# Reworking a Nanobody Against a Beta-Lactamase, Swap by Swap

The target is a beta-lactamase from Arcobacteraceae.

Target sequence: MKKIVLFFILVKSLYAENFNDVTKALEKDDYKNAYTILKSLENKQDKNVLFELARLYDYGCWVRQNISEAVKYYKKAAALGHVEAKYNLGIIYYLGEDNLKNSDGKITACNKYMDEKDDIKPSLAVLQADDKEALNWFLKANKEGHSEAKNSINLICDSKPEICKQK

Starting nanobody, numbered sequentially along the chain: QVQLQESGGGLVQAGGSLRLSCAASAAPWSVPGMGWYRQAPGKERAAAAAAHGPYGLSAADSVKGRFTISRDNAKNTVYLQMNSLKPEDTAVYYCAASRYGEGGERYWGQGTQVTVSS

Predicted structure:
Amino acid sequence: MKKIVLFFILVKSLYAENFNDVTKALEKDDYKNAYTILKSLENKQDKNVLFELARLYDYGCWVRQNISEAVKYYKKAAALGHVEAKYNLGIIYYLGEDNLKNSDGKITACNKYMDEKDDIKPSLAVLQADDKEALNWFLKANKEGHSEAKNSINLICDSKPEICKQK
Amino acid sequence: QVQLQESGGGLVQAGGSLRLSCAASAAPWSVPGMGWYRQAPGKERAAAAAAHGPYGLSAADSVKGRFTISRDNAKNTVYLQMNSLKPEDTAVYYCAASRYGEGGERYWGQGTQVTVSS
Repeated sequence: MKKIVLFFILVKSLYAENFNDVTKALEKDDYKNAYTILKSLENKQDKNVLFELARLYDYGCWVRQNISEAVKYYKKAAALGHVEAKYNLGIIYYLGEDNLKNSDGKITACNKYMDEKDDIKPSLAVLQADDKEALNWFLKANKEGHSEAKNSINLICDSKPEICKQK
Repeated sequence: QVQLQESGGGLVQAGGSLRLSCAASAAPWSVPGMGWYRQAPGKERAAAAAAHGPYGLSAADSVKGRFTISRDNAKNTVYLQMNSLKPEDTAVYYCAASRYGEGGERYWGQGTQVTVSS
């Protein structure tokens, strides 16, 4: 019993060091190394790993922007309790895929470095804006205490009060 | 802890324009949300515009089409372009940032005064 607890503590500590390497890479804008480590960890059922993978596809950092992949990973992270993933799903559905660009049509969040072809086929259908779906995700994030969720709910409800009358 | 530095406020005549800037001290990847709030005299602080990652969101119908938010993640700076200013836009404008993490934390700048004269 004591050896089993010590083993669990050691495994958890080693896993935390691997994700710390992801954080360090991201802080240095080293998206290639961050992506490589995250892909090696993607099957570990870790909400933080899945969330960061989703963000790389969302913003197009190292990999081409791919909203269908981002939504897939955000939903997995959200199912594991990741609060920011719930909020980011809300943003994606609020704007829709065609509006996930800055005002000049460029993505300014990351420098895109297209170093290799993306093996993942893009979705055939462009994700459309959906205020009801966005509201649902923002409400889930708000219930978990997300600091910006209430403002995003108010943006929808001030412009479309009819969809906010539901309980 | 995130430190926020606002600039660009001032006095402007109605119909004029101002551009507010806010630089954050933390790395852009760890500060996913940035935005602008405003507080007019005798009123509660309310959202004016928000950015999440590279994406801008309009915050209120009263500023729709007049205020544009943008973000330069290389400089970790958010901008608020304010056009067609009206006297009712007079307020203290606060930069706000949300840090990535469990529950998230919101940080505030000290505010910059915007005064629109008729």

Every structure here is computed, and each outcome reflects how a structure prediction model rates the variant's interface, not a laboratory measurement.

## P54L/S98A/G103V

P54L/S98A/G103V is worth a look, because it is predicted to impair binding to the target badly. In the starting nanobody, the incumbent, CDR2's Pro54 lies against the target's Tyr59 and Ala109. In CDR3, Ser98 hydrogen-bonds to the target's Ser147 and Glu148, and Gly103 skims target residues 145 to 147. The mutant has no reliable pose, so its new contacts can't be read. Ala98 has no hydroxyl to replace the serine's, which may contribute, but the three swaps can't be separated. The incumbent stays.

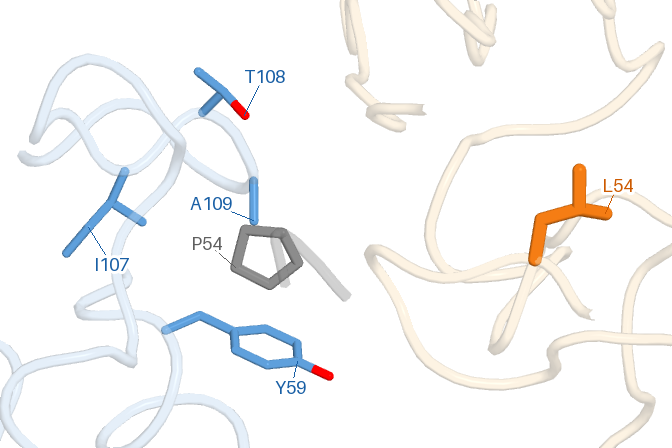
P54L in orange over the old side chain in gray, laid onto the earlier design's pose, with the target's Tyr59, Ile107, Thr108 and Ala109 in blue. Here and below, any dashes link polar atoms that lie close in one sampled model; the description keeps to bonds found in a majority of the models.

## P54G

Once P54G is made, the interaction with the target is predicted to be undermined. Pro54's contacts with the target's Tyr59 and Ala109 disappear, Gly54 finds no steady partner, and the pose changes. Glycine has no side chain to cover Tyr59, a likely reason for the loss. The incumbent stays.

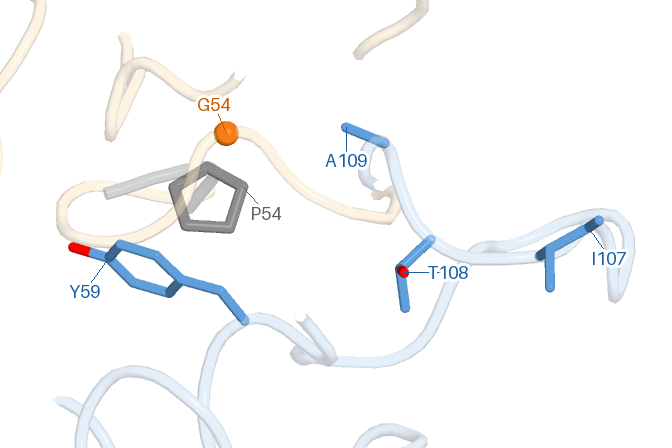
P54G, with the target's Tyr59, Ile107, Thr108 and Ala109.

## S58G/A59L

When S58G/A59L is introduced into the incumbent, predicted binding to the target is left essentially unchanged. Both CDR2 positions only graze the target's Leu155, before and after. Nearby, the binder's Leu57 lets go of the target's Tyr94. Leu59's extra bulk seems to find nothing new to cover. The mutant isn't carried forward.

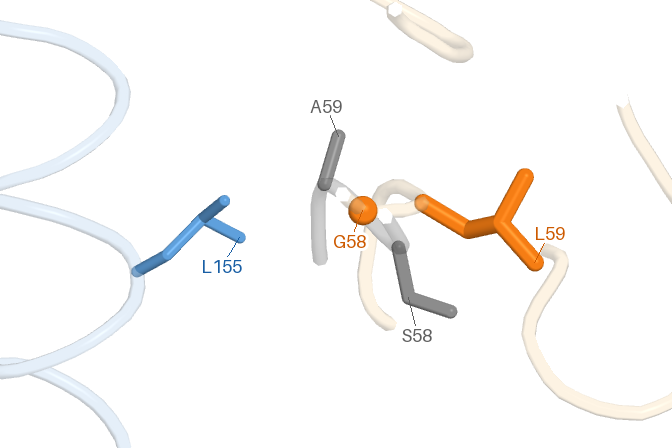
S58G/A59L, with the target's Leu155.

## S58P

Tagged S58P; the binder is now predicted to bind the target far more readily. Ser58 only grazed the target's Leu155, whereas Pro58 rests against the target's Tyr94, a contact that Leu57 gives up. A nonpolar proline probably suits the aromatic face of Tyr94 better than a small polar serine does. This mutant becomes the incumbent.

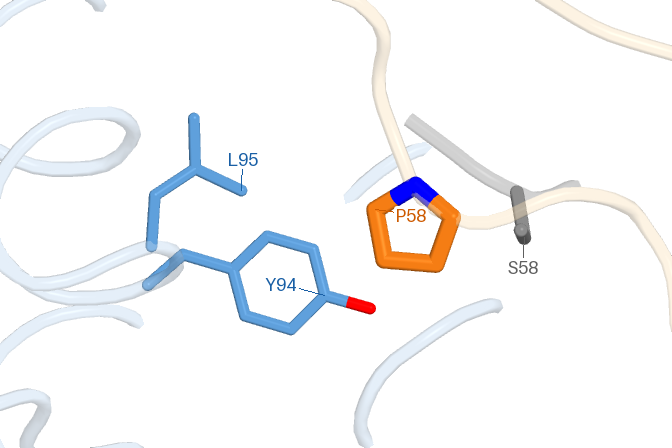
S58P, with the target's Tyr94 and Leu95.

## G53W/P54Y/G104L

With G53W/P54Y/G104L, the binder may well bind the target far less avidly, by the model's reckoning. In the incumbent, Gly53 sits lightly by the target's Tyr59, and Pro54 covers Tyr59 and Ala109 while its backbone bonds with that of the target's Ser103. CDR3's Gly104 brushes the target's Ser147. The mutant's pose is too uncertain to interpret. Three much larger side chains may simply be too big for this space, though no single swap can be blamed. The incumbent stays.

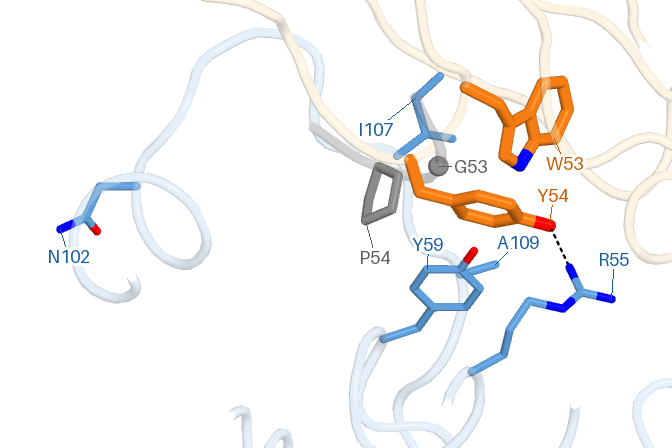
G53W and P54Y, with the target's Arg55, Tyr59, Asn102, Ile107 and Ala109.

## P58Y/G103S/R106L

The P58Y/G103S/R106L variant of the binder is predicted to lose affinity. Tyr58 trades the target's Tyr94 for Leu155, and Ser103 loses Gly103's backbone hydrogen bonds with the target's Ser147. Arg106 had a salt bridge with the target's Glu148 and a hydrogen bond to Ser147's backbone; Leu106 merely lies against Ser147. An uncharged leucine can't replace that salt bridge, a plausible part of the drop, but the swaps came together. The incumbent stays.

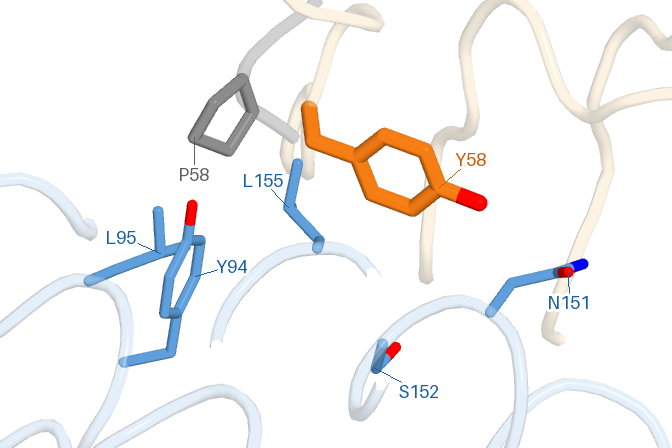
P58Y, with the target's Tyr94, Leu95, Asn151, Ser152 and Leu155.

## L57I/S98E

L57I/S98E is worth a look, because it is predicted to impair binding to the target severely. Ile57 keeps Leu57's contact with the target's Ile91. Ser98 had rested against the target's Glu148, while Glu98 ends up near the target's Glu84. The pose shifts, and Gly103 loses a backbone hydrogen bond with Ser147. Repulsion between the two acids is a likely contributor, though L57I can't be cleared. The incumbent stays.

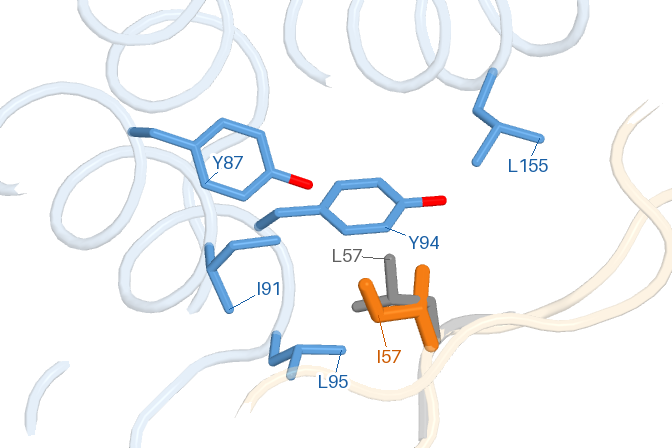
L57I, with the target's Tyr87, Ile91, Tyr94, Leu95 and Leu155.

## Y55R

Once Y55R is made, the interaction with the target is predicted to be heavily undermined. CDR2's Tyr55 hydrogen-bonds to the target's Asp58 and Gln65 and lies against Tyr59, Leu95, Leu100 and Lys101. Arg55 gains a salt bridge with Asp58 but, of those four packing partners, keeps only Leu100. The pose shifts too. The new charge pairing apparently doesn't repay the lost aromatic packing. The incumbent stays.

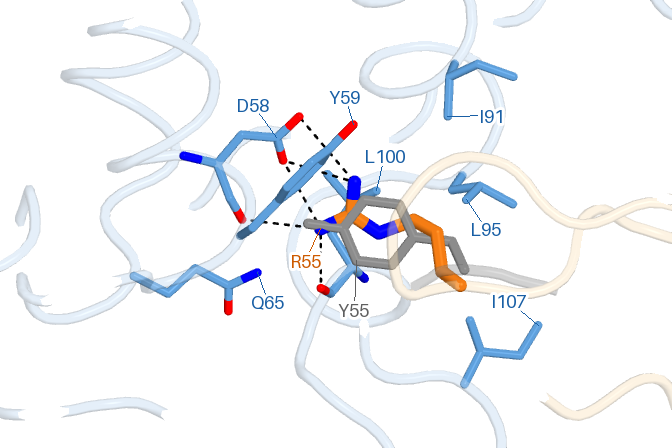
Y55R, with the target's Asp58, Tyr59, Gln65, Ile91, Leu95, Leu100 and Ile107.

## Y55F

When Y55F is introduced into the incumbent, predicted binding to the target is greatly weakened. The only chemical difference is the hydroxyl, which tyrosine has and phenylalanine lacks. Without it, the side chain can't hydrogen-bond to the target's Asp58 and Gln65, which probably matters here. The model offers no dependable pose, so Phe55's own contacts remain unknown. The incumbent stays.

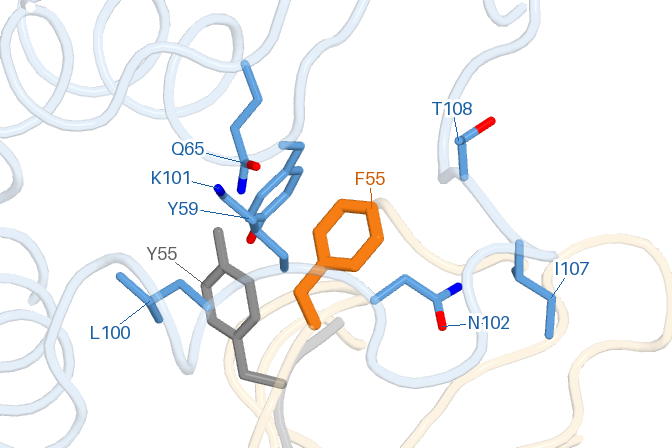
Y55F, with the target's Tyr59, Gln65, Leu100, Lys101, Asn102, Ile107 and Thr108.

## L57Y/Y100G/G103L

Tagged L57Y/Y100G/G103L; the binder is now predicted to bind the target less readily. Tyr57 keeps the target's Ile91 and adds Leu155. In CDR3, however, Tyr100 had covered the target's Phe51, Arg55 and Glu84 and hydrogen-bonded to Arg55, and Gly100 has no steady contact. Leu103 loses the backbone bonds with the target's Ser147. Glycine's missing side chain may explain part of the drop, but the trio can't be untangled. The incumbent stays.

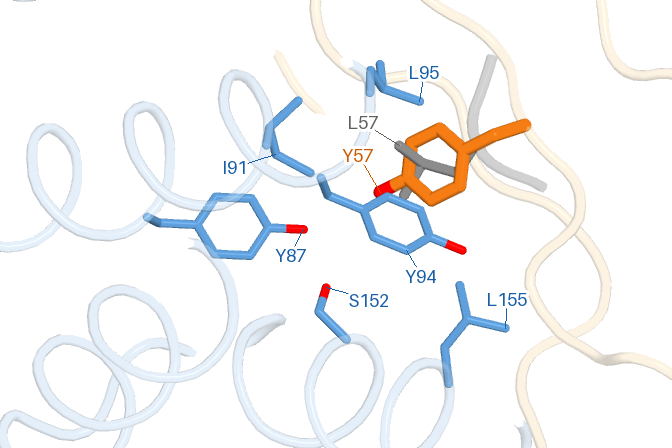
L57Y, with the target's Tyr87, Ile91, Tyr94, Leu95, Ser152 and Leu155.

## P28I/G56T/G104S

With P28I/G56T/G104S, the binder may well bind the target more avidly, according to the prediction. CDR1's Pro28 had no steady contact, while Ile28 lies against the target's Ile107. Thr56 and Ser104 still only graze the target's Leu95 and Ser147. Elsewhere, Leu57 reaches the target's Leu155, and Trp29 exchanges a hydrogen bond with Glu52 for one with Tyr31. The new hydrophobic pairing at Ile107 is a reasonable candidate for the gain, not a proven one. All three swaps enter the incumbent.

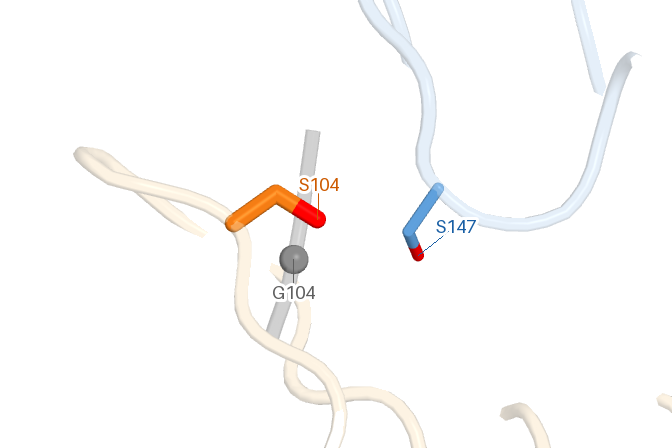
G104S, with the target's Ser147.

## P32K/P54A/L57Y

The P32K/P54A/L57Y variant of the binder is predicted to lose a great deal of affinity. Pro32 sits lightly by the target's Arg55 and Glu84, Pro54 covers Tyr59 and Ile107, and Leu57 covers Ile91 and Leu155. No trustworthy pose emerges for the mutant. Alanine is smaller than proline and may cover Tyr59 less well, but each swap remains a suspect. The incumbent stays.

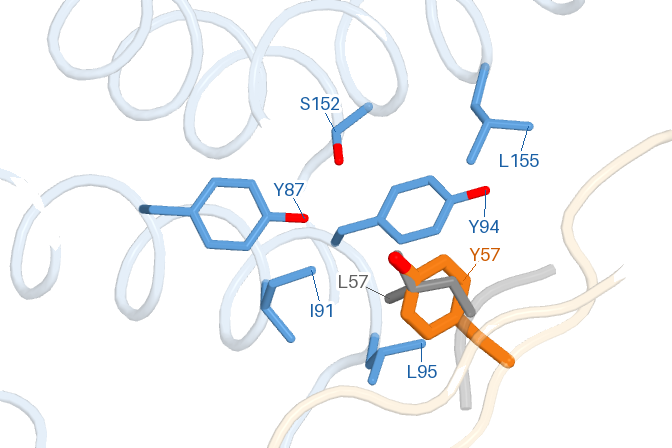
L57Y, with the target's Tyr87, Ile91, Tyr94, Leu95, Ser152 and Leu155.

## Y100L/S104N

Y100L/S104N is worth a look, because it is predicted to improve binding to the target. Leu100 gives up Tyr100's hydrogen bonds to the target's Asn48 and His82 but still covers Phe51 and Glu84. Ser104 only grazed Ser147; Asn104 hydrogen-bonds to the target's Glu84 and His146 and rests against His146. Asparagine's larger polar side chain plausibly offsets what Leu100 gives up, though the pair was not split. Both swaps enter the incumbent.

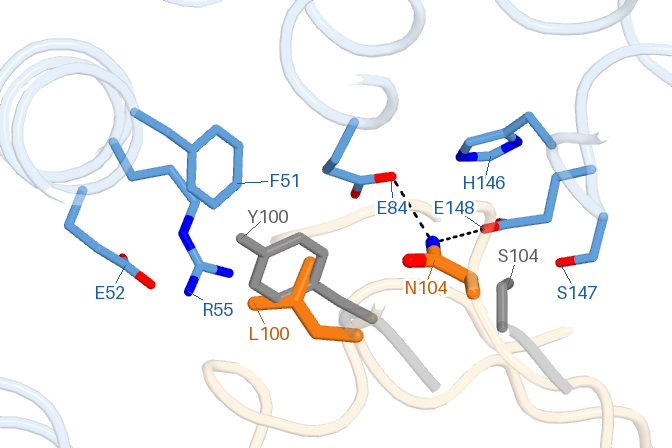
Y100L/S104N, with the target's Phe51, Glu52, Arg55, Glu84, His146, Ser147 and Glu148.

## S30N/P32T/P58L

Once S30N/P32T/P58L is made, the interaction with the target is predicted to be strongly undermined. Yet the new side chains all make contact: Asn30 hydrogen-bonds to the target's Glu27, Thr32 lies against Glu84, and Leu58 keeps Tyr94 and adds Leu155. The pose shifts, and Ile28 loses the target's Ile107. These contacts don't account for so large a drop. The incumbent stays.

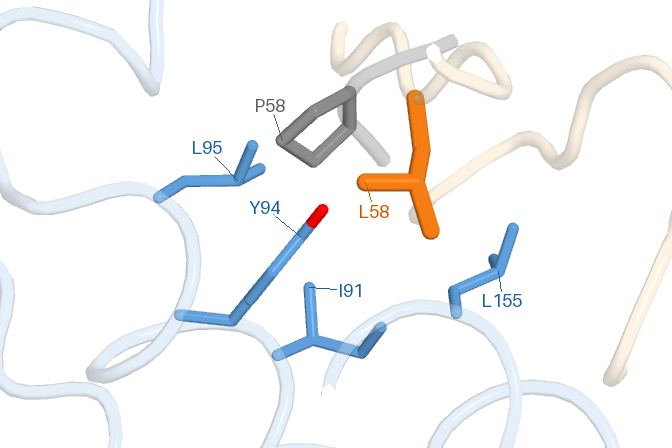
P58L, with the old binder laid onto the new pose and the target's Ile91, Tyr94, Leu95 and Leu155.

## Y55R/T56A/L100P

When Y55R/T56A/L100P is introduced into the incumbent, predicted binding to the target is greatly weakened. Arg55 again pairs with the target's Asp58 while losing Gln65, Tyr59 and Leu95. Ala56 grazes Leu95 as Thr56 did, and Pro100 keeps Glu84 but not Phe51. Ile28 also leaves Ile107. The lost aromatic ring at 55 is a likely factor, with the other swaps' shares unknown. The incumbent stays.

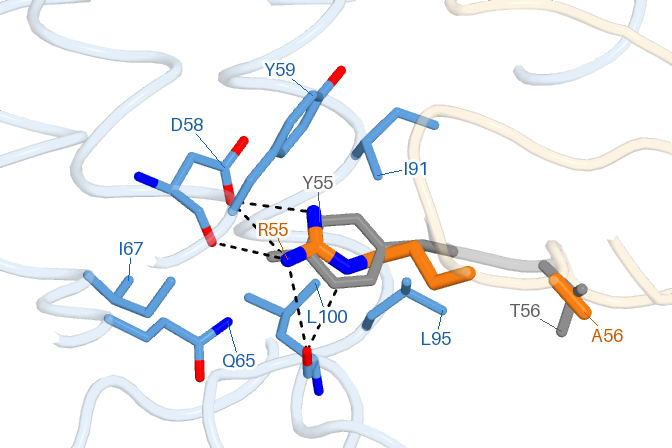
Y55R/T56A, with the target's Asp58, Tyr59, Gln65, Ile67, Ile91, Leu95 and Leu100.

## Y55D/L57Y/G103T

Tagged Y55D/L57Y/G103T; the binder is now predicted to bind the target far less readily. The incumbent's Tyr55 bonds to the target's Asp58, Leu57 covers Ile91, Tyr94 and Leu155, and Gly103 skims residues 145 to 147. The mutant's pose can't be trusted. Asp55 would bring a negative charge towards Asp58, probably unfavorable, but the swaps can't be separated. The incumbent stays.

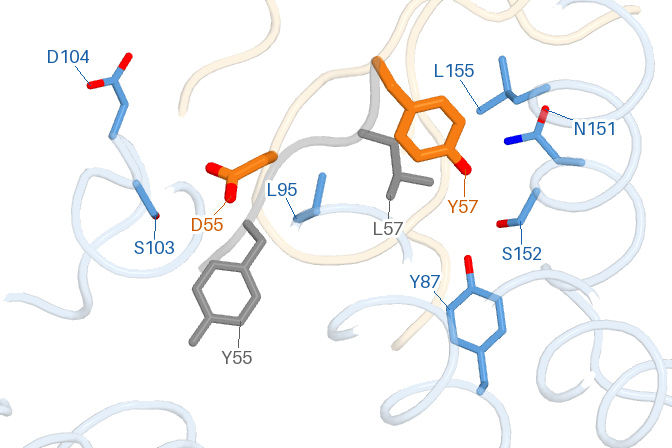
Y55D and L57Y, laid onto the earlier design's pose, with the target's Tyr87, Leu95, Ser103, Asp104, Asn151, Ser152 and Leu155.

## Y55R/A59D

With Y55R/A59D, the binder may well bind the target far less avidly, the model suggests. Arg55 repeats its exchange, gaining the salt bridge with the target's Asp58 and losing Gln65, Tyr59 and Leu95. Asp59 only grazes Leu155, as Ala59 did. Asn104 drops its hydrogen bond to His146, and Ile28 leaves Ile107. Losing tyrosine's ring again looks costly; A59D's share is unclear. The incumbent stays.

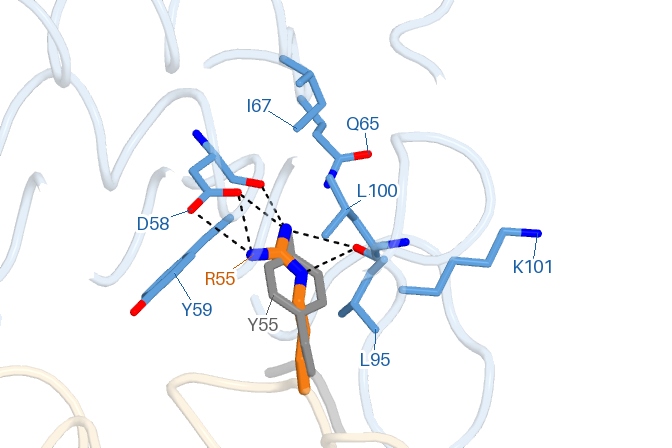
Y55R, with the target's Asp58, Tyr59, Gln65, Ile67, Leu95, Leu100 and Lys101.

## The best design

The overall best is the Y100L/S104N mutant, which differs from the start by P28I, G56T, S58P, Y100L and G104N. It is predicted to bind far better than the starting nanobody.

Final sequence: QVQLQESGGGLVQAGGSLRLSCAASAAIWSVPGMGWYRQAPGKERAAAAAAHGPYTLPAADSVKGRFTISRDNAKNTVYLQMNSLKPEDTAVYYCAASRLGEGNERYWGQGTQVTVSS

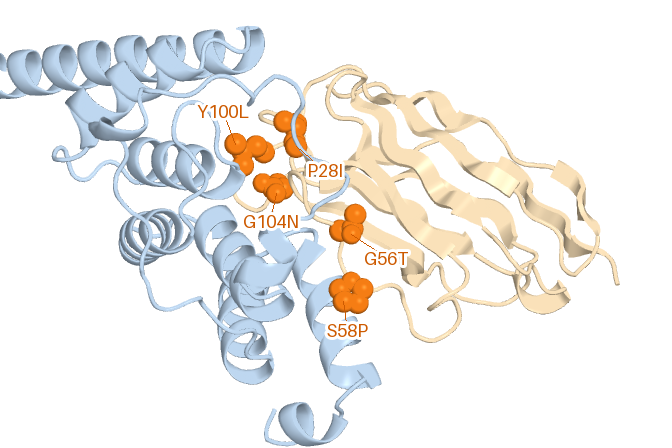
The whole final complex, target in pale blue and binder in pale orange, with the side chains that differ from the start as orange spheres.

## What this target wants from a binder

The predictions favor a tyrosine at binder position 55 above all. Phenylalanine and arginine each fail there alone, so the position seems to need both ring and hydroxyl, facing the target's Asp58, Gln65, Tyr59 and Leu95.

Beside it, position 54 favors proline against the target's Tyr59: glycine alone is worse, and leucine, tyrosine and alanine appear only in losing combinations. Position 58 favors proline against Tyr94, clearly better than serine when tested alone. Leucine at 57 suits the hydrophobic patch of Ile91, Tyr94 and Leu155, though its replacements were never isolated.

Ile28 against Ile107, Leu100 against Phe51 and Asn104 beside Glu84 and His146 all look useful, but each arrived in company. Trp29 and His52 make many contacts and were never changed, so their importance is only suggested.

Around the target's Ser147 and Glu148, the safer choices are Ser98, Gly103 and Arg106; every replacement sits in a losing combination. What to avoid, on this evidence, is added acid near the target's Asp58 or Glu84, bulk at the CDR2 and CDR3 glycines 53 and 103, and any trade of Tyr55 for a salt bridge.